User: This site on a bacterial Rieske domain-containing protein mixes acidic and basic side chains with exposed backbone and small hydrophobic patches. How can an antibody Fv satisfy them all?

Target: MVKRKLYRLKSEQHPVRLPLDLPQGVTFHEDIIINRDGNSYRTMSARCNHLGCIVDRKEGEHLVCPCHGSRYSLDGRVLNGPATHDLVCLHHRINAKEKSLIIEPPA

Starting Fv: VH: EVQLVQSGGGLVQPGRSLRLSCTASGFTSDDYYVSWVRQAPGKGLEWVGFIRNKDNGYTTEYAASVKGRFTISRDDSKSIAYLQMNSLKTEDTAVYYCTRFDHYEQYWGQGTLVTVSS VL: DVVMTQSPLSLPVTPGEPASISCRSSQSLDNGYVTYYLDWYLQKPGQSPQLLIYLIQVRASGVPDRFSGSGSGTDFTLKISRVEAEDVGVYYCMQLTPGRQYTFGPGTKVDIK

The two are predicted to dock like this:
């Protein structure tokens, strides 16, 4: 892969809207990962920092990249390579009227 | 109808043990956390701890004031959560509430008085 | 540890008038990796606590629109646009802090003067 920006995912171009009433724990939605634990939310890009594969599963307390097995904490902190950086944190905001979580694309 | 019904409680001497129960009815799933909150007579609310759901490994978190003495557990087959209180101190005297830890549709038990006194 | 404070601790009110309650945390609710949100609870006399506002600004089911929440960082506010007699009770702010500790504020007693 010469350039990591060859394709732009839908969530990388437009805000993504989800209901606030997400399950406790990790939700995978397209290229976005949401970790809800009580009243805390972490929203992050599922794009692995090694070669841009989409992190799509949880094994125990780890998020696992399917391509080369990079591992991240449930809040996206890198634990094991080949990736060397944390998953990108995405800004989010609350739409109180609609009771929705609006997740902004990466800057 | 969704409700949390508490049982247990009463008067115990310092150093003794007591177990509180919180029975859920009318819930459609077990995908919620259960929290315990206490209120000493005439005082404010104090968080005690919570237990996560099955999908999050039933792991627990406790307030520093009770860690090592209190244990939260749950039996999803009976829809019951428990608060096991060991080595009770007079400072543990309070009304104890259980609550579904899902703030979109929170439910609270009616409260159970625990009095720790000689 | 995070310390939560509330102001005022006692708030006598006249029905029909607005009321405002402040909650302040000793440190920011955003550590760069996780956003921790603040909730508001009301405990009416003789009752169990009830959730009023969650995620700083979202009204819980059945809560009238005269209640609103706002704030960011370390400073949060609950407003009642027109107080009614049924609003009497003790109002608590609450948040999850780093280290998975939930902390309530000391409470604000709202009473009819």
């Amino acid at each position: 892969m010469v350039k990591r920006k060859l394709y732009r995912l839908k969530s990388e171009q437009h805000p993504v809207r989800l209901p606030l009433d997400l399950p406790q724990g990790v939700t995978f939605h397209e290229d976005i990962i949401i970790n809800r634990d009580g009243n805390s939310y972490r929203t992050m890009s599922a794009r692995c920092n090694h070669l841009g594969c989409i992190v799509d599963r949880k094994e125990g307390e780890h998020l696992v990249c399917p391509c080369h097995g990079s591992r991240y904490s449930l809040d996206g902190r890198v634990l094991n390579g080949p990736a060397t950086h944390d998953l990108v944190c995405l800004h989010h905001r609350i739409n109180a009227k609609e009771k929705s979580l609006i997740i902004e694309p990466p800057a | 109808e969704v409700q949390l019904v508490q049982s247990g409680g009463g008067l115990v001497q310092p150093g003794r043990s007591l177990r509180l129960s919180c029975t859920a009815s009318g819930f459609t799933s077990d995908d919620y956390y259960v929290s315990w909150v206490r209120q000493a007579p005439g005082k404010g609310l104090e968080w005690v701890g919570f237990i996560r759901n099955k999908d999050n490994g039933y792991t627990t978190e406790y307030a520093a004031s009770v860690k090592g003495r209190f244990t939260i557990s749950r039996d999803d087959s009976k829809s019951i959560a428990y608060l096991q209180m060991n080595s009770l101190k007079t400072e543990d005297t309070a009304v104890y509430y259980c609550t579904r830890f899902d703030h979109y549709e929170q439910y609270w038990g009616q409260g159970t008085l625990v009095t720790v006194s000689s | 540890d995070v310390v939560m404070t509330q102001s005022p601790l006692s708030l006598p009110v006249t029905p029909g008038e607005p009321a405002s309650i402040s909650c302040r945390s000793s440190q920011s609710l955003d550590n760069g990796y996780v956003t921790y949100y603040l909730d508001w609870y009301l405990q009416k006399p003789g009752q169990s606590p009830q959730l009023l506002i969650y995620l700083i600004q979202v009204r819980a089911s059945g809560v009238p629109d005269r209640f609103s929440g706002s704030g960011s960082g370390t400073d949060f506010t609950l407003k009642i646009s027109r107080v009614e007699a049924e609003d009497v009770g003790v109002y608590y702010c609450m948040q999850l802090t780093p280290g998975r500790q939930y902390t309530f504020g000391p409470g604000t007693k709202v009473d009819i003067k």

Expert: It has to pair charges and replace the hydrogen bonds that water supplies, without crowding the surface. All structures and binding changes here are computed, not measured. Numbering is sequential along each chain. Binder residues carry HC or LC, for heavy or light chain, and unprefixed residues are the target's. Each candidate modifies the incumbent, the best design so far.

User: Would you expect HC D to L at position 31 and Y to H at position 33 to help engagement?

Expert: No, they should hinder it greatly. HC D31 only grazes Q24, but HC Y33 lies against Q24 and hydrogen-bonds to D37. Histidine may lack that reach, though no reliable pose emerges to check.

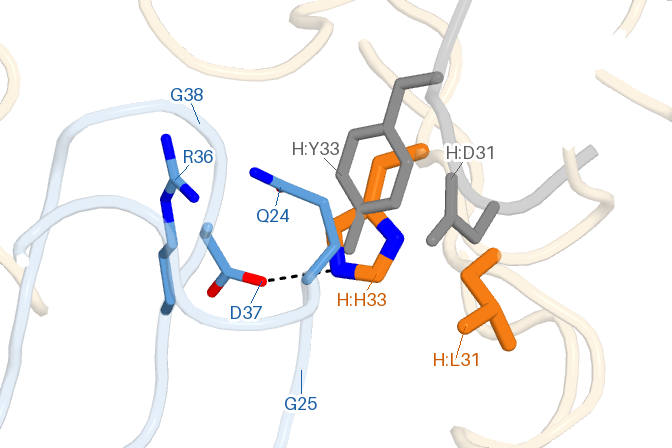
HC D to L at position 31 and Y to H at position 33 near Q24 and D37, with old side chains gray, new ones orange and target residues blue. These views use one predicted model apiece and draw its polar contacts as dashes; a bond that most other predictions lack is treated as absent in the text.

User: With HC H to A at position 103 and LC V to Y at position 58, would binding strengthen?

Expert: No, it is predicted to weaken sharply, leaving the pose uncertain. Alanine removes the ring that meets N39, while tyrosine may be too bulky where valine fits against A96 and K99.

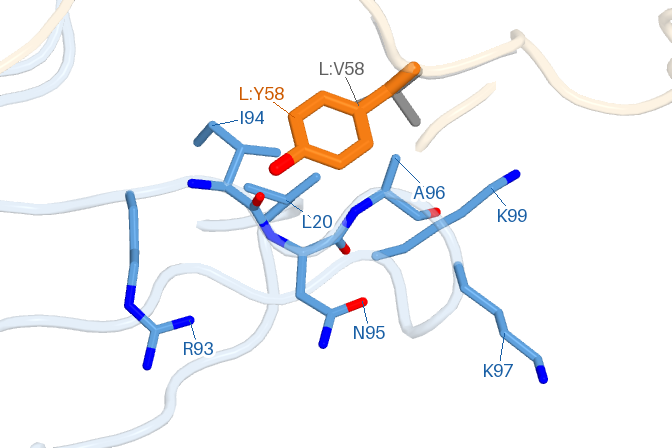
LC V to Y at position 58, overlaid on the incumbent's pose near A96 and K99.

User: Would a candidate with HC D to N at position 102 and LC G to E at position 32 beat the incumbent?

Expert: Probably not; they should be even, so the incumbent stays. Asparagine gives up a salt bridge to R36 but removes a negative charge beside D21, effects that may cancel. LC E32 merely brushes C89.

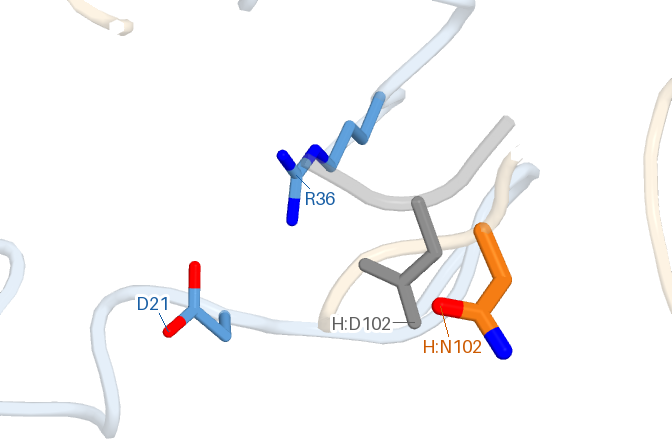
HC D to N at position 102, near D21 and R36.

User: Are HC H to G at position 103 and Y to V at position 104 expected to increase affinity?

Expert: No, a decrease is expected. The original rings rest against N39 and D21 respectively, whereas their small replacements hardly reach the target. LC Y102 also loses its hydrogen bond to N39's backbone.

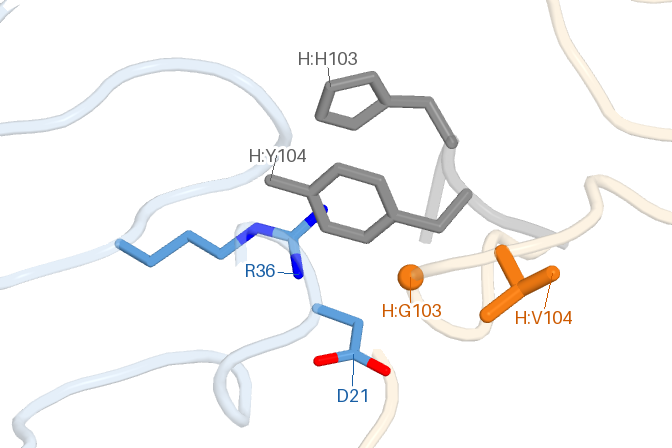
HC H to G at position 103 and Y to V at position 104 near D21 and R36, with the incumbent overlaid on the new pose.

User: Is binding better or worse after LC G to S at position 32 and L to P at position 55?

Expert: Neither; it should be similar, and the incumbent stays. Serine adds hydrogen bonds to H91 and H92's backbone, while proline trades leucine's contacts with L20 and Y41 for I94. Gains and losses plausibly balance.

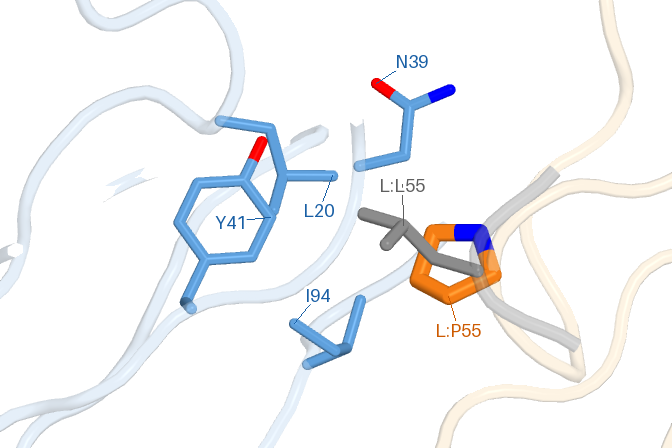
LC L to P at position 55, near L20, Y41 and I94.

User: Should HC R to H at position 52 and LC Y to T at position 36 help engagement?

Expert: No, they should hinder it severely. HC R52 forms a salt bridge with D37, which shorter, mostly neutral histidine is unlikely to preserve, and threonine removes the ring against S40. The candidate cannot be placed reliably.

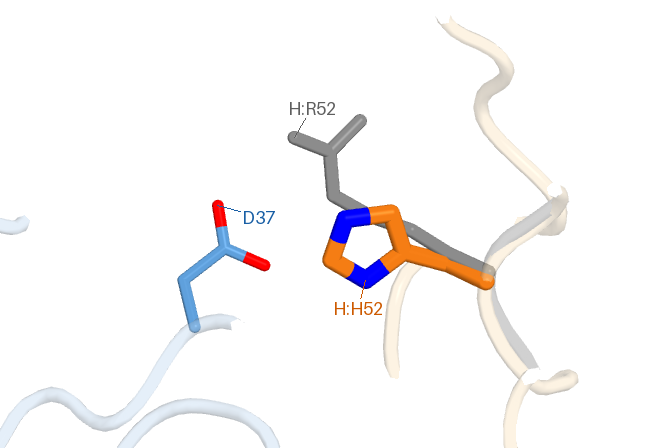
HC R to H at position 52, overlaid on the incumbent's pose near D37.

User: If the binder carried HC R to N at position 52 and LC Y to F at position 102, would it bind more strongly?

Expert: No, predicted binding is far weaker, with no dependable pose. Asparagine has no charge to offer D37, and phenylalanine lacks the hydroxyl that bonds to N39's backbone.

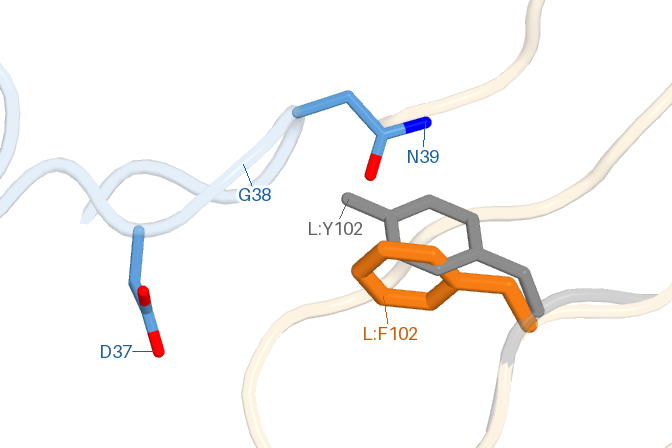
LC Y to F at position 102, overlaid on the incumbent's pose near N39.

User: Assuming LC Y to F at positions 36 and 102 were built, would it beat the incumbent?

Expert: Probably not; it should fall short. LC F36 keeps the contact with S40, but LC F102 loses the hydrogen bond to N39, making that hydroxyl the likelier cause.

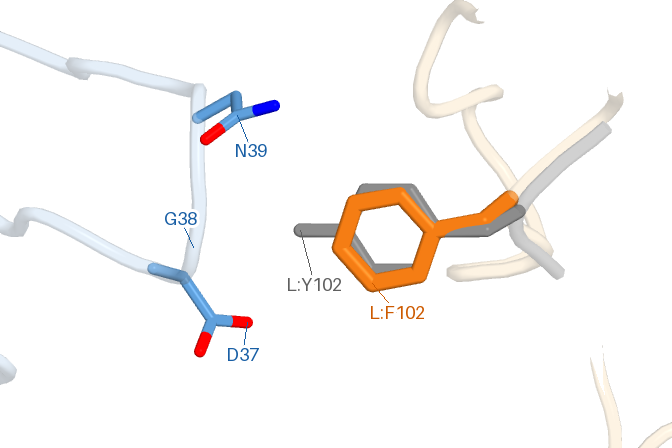
LC Y to F at position 102, near G38 and N39.

User: Are HC N to H at position 56 and LC Y to L at position 36 expected to raise affinity?

Expert: Yes, an increase is expected, and both enter the incumbent. Histidine exchanges a hydrogen bond to Q24's backbone for packing against G25, while leucine leaves S40. Elsewhere, HC D31 bonds to Q24's backbone and HC H103 to D21, although LC Y102 releases N39. The benefit may come from this rearrangement.

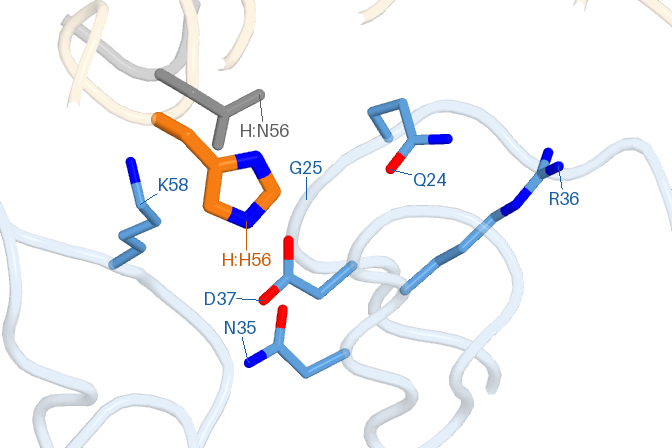
HC N to H at position 56, near Q24 and G25.

User: Would it bind better or worse after LC Q to E at position 57 and V to I at position 58?

Expert: Worse, by prediction. Glutamate lacks glutamine's amide donor and loses the hydrogen bond to I94's backbone. Isoleucine retains A96 and K99 but loses the incumbent's contact with L20.

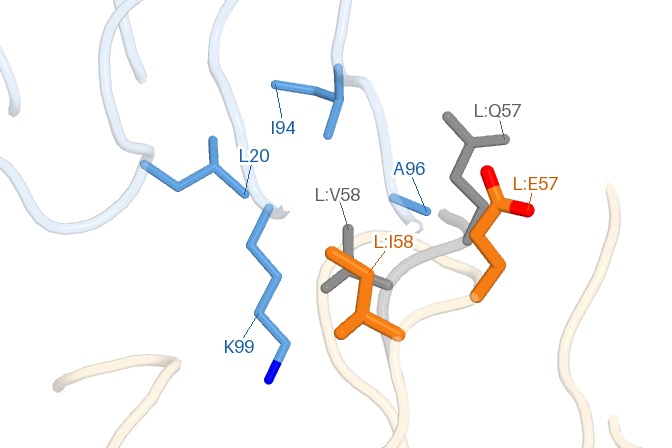
LC Q to E at position 57 and V to I at position 58, near I94, A96 and K99.

User: Would you expect HC Y to S at position 33 and LC L to F at position 55 to help?

Expert: No, they should hurt badly, and the pose is unresolved. Serine probably cannot span Q24, D37 and G38 as tyrosine does, while phenylalanine may crowd leucine's place against L20, N39 and Y41.

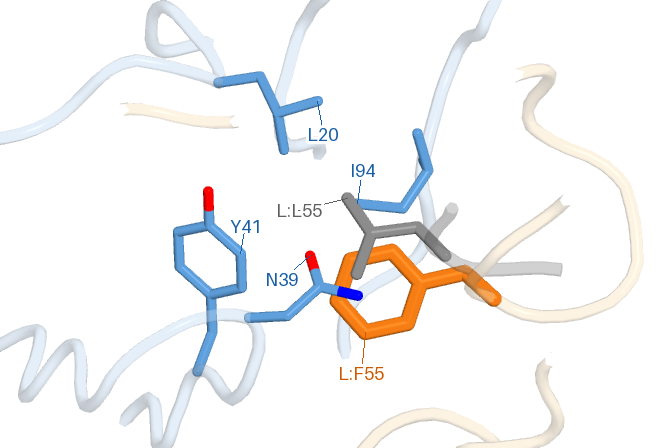
LC L to F at position 55, near L20, N39 and Y41.

User: With LC V to W at position 58 and S to D at position 61, would binding strengthen?

Expert: No, it should weaken greatly. Tryptophan may overfill valine's space among L20, A96 and K99, whereas LC S61 only skims K99. Without a trustworthy pose, that remains an inference.

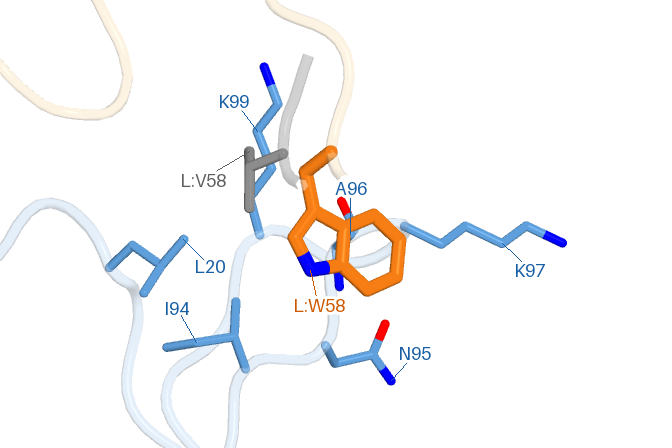
LC V to W at position 58, overlaid on the incumbent's pose near L20, A96 and K99.

User: Would a candidate with HC R to H at position 52 and D to Y at position 55 beat the incumbent?

Expert: Probably not; it should fall far short, with no clear placement. HC D55 makes only glancing contacts with Q24 and K58, so suspicion again falls on removing D37's arginine partner.

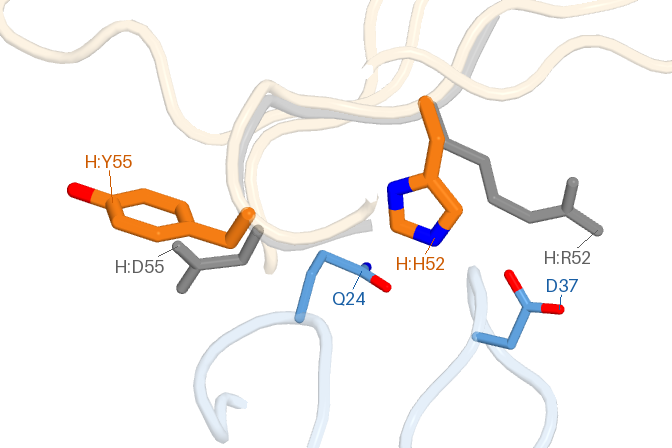
HC R to H at position 52 and D to Y at position 55, overlaid on the incumbent's pose near Q24 and D37.

User: Are HC F to L at position 101 and Y to N at position 104 expected to increase affinity?

Expert: No, a decrease is expected. Leucine loosens the contact with N39, and asparagine keeps D21 but loses K99. Removing both rings probably leaves less surface buried.

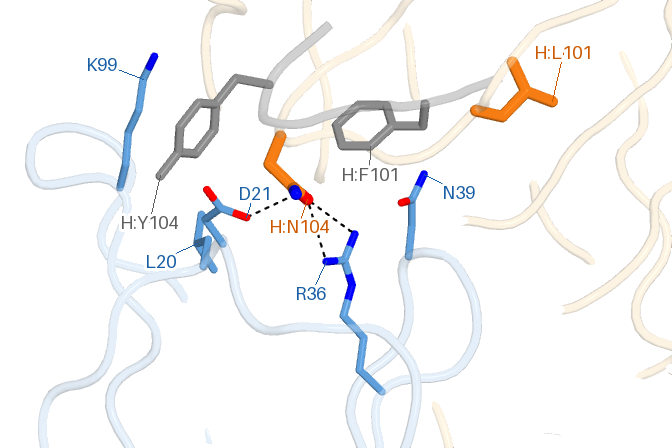
HC F to L at position 101 and Y to N at position 104, near D21, N39 and K99.

User: Is binding better or worse after HC F to L at position 101 and LC Y to P at position 37?

Expert: Better, by prediction, so both join the incumbent. Proline gives up tyrosine's hydrogen bond to H92 and nestles against N39 and S40. The backbones of HC L101 and HC H103 now bond to N39, HC Y33 bonds to G38's backbone, and HC D102 pairs with R36. The smaller residues may let this target loop settle closer, though neither earns the credit alone.

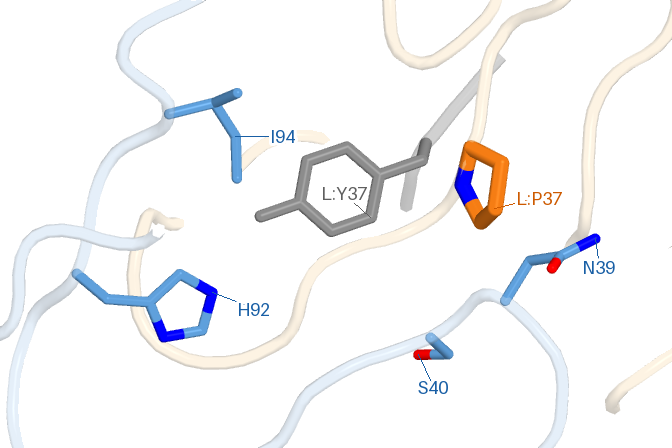
LC Y to P at position 37, near N39, S40 and H92.

User: Should HC H to L at position 56 and H to E at position 103 help engagement?

Expert: No, they should hinder it greatly. Leucine touches G25 but cannot keep histidine's current hydrogen bond to N35. Glutamate loses the bonds to N39 and brings negative charge near D21. The salt bridge between HC D102 and R36 also disappears.

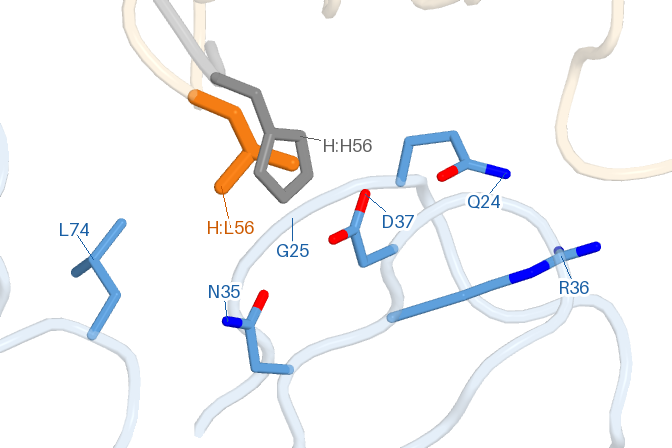
HC H to L at position 56, near G25 and N35.

User: With HC H to Y at position 103 and LC Y to I at position 33, would binding strengthen?

Expert: No, it should weaken. HC Y103 still lies against N39 but without histidine's hydrogen bonds. LC I33 retains C89 and H91 but loses L90, which the broader ring covers.

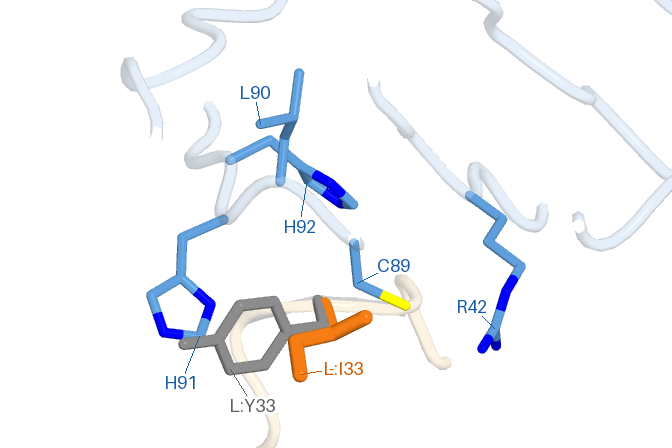
LC Y to I at position 33, near C89, L90 and H91.

User: Assuming HC N to S at position 53 and LC P to Y at position 37 were built, would that beat the incumbent?

Expert: Probably not; it should fall far short. Either residue at HC position 53 scarcely reaches Q24. The restored tyrosine meets I94 instead of N39 and S40, and bonds to R36, G38 and Y41 vanish elsewhere. This suggests that proline helps seat the loop, without isolating its effect.

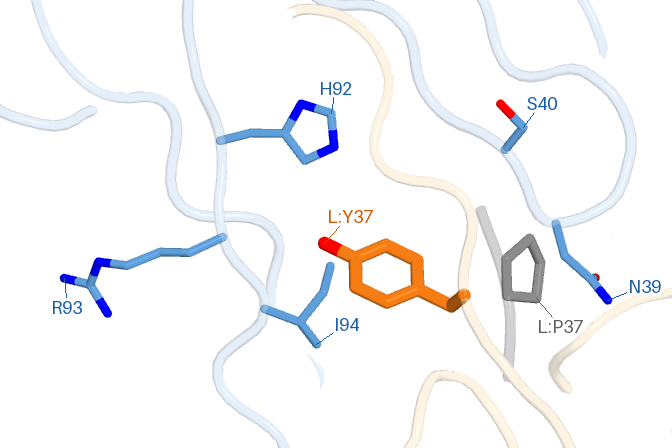
LC P to Y at position 37, near N39, S40 and I94.

User: Which design comes out best?

Expert: The incumbent, with HC N to H at position 56 and F to L at position 101, plus LC Y to L at position 36 and Y to P at position 37. It is predicted to bind better than the start, with moderate confidence in its interface.

Final Fv: VH: EVQLVQSGGGLVQPGRSLRLSCTASGFTSDDYYVSWVRQAPGKGLEWVGFIRNKDHGYTTEYAASVKGRFTISRDDSKSIAYLQMNSLKTEDTAVYYCTRLDHYEQYWGQGTLVTVSS VL: DVVMTQSPLSLPVTPGEPASISCRSSQSLDNGYVTLPLDWYLQKPGQSPQLLIYLIQVRASGVPDRFSGSGSGTDFTLKISRVEAEDVGVYYCMQLTPGRQYTFGPGTKVDIK

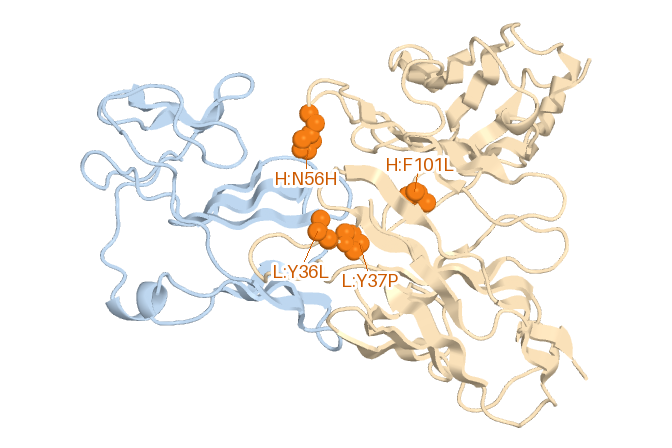
The final complex, with the target pale blue, the binder pale orange and substituted side chains as orange spheres.

User: What does this target want from a binder?

Expert: The predictions favor a close polar fit around R36 through Y41. D37 takes positive charges from HC R52 and LC R100 and a hydroxyl from HC Y33. N39 takes hydrogen bonds from HC H103 and the HC L101 backbone, with compact LC P37 alongside, while LC T35 pairs with Y41's backbone. HC D102 meets R36, though its charge appears dispensable in the starting design.

Around that center, they favor polar HC H56 near N35, broad rings at HC Y104 and LC Y33, and modest hydrophobic side chains at LC L55 and LC V58. They disfavor removing D37's partners, replacing HC H103, or putting large aromatics at LC position 58. Because the substitutions come in pairs, each single-position preference remains an inference.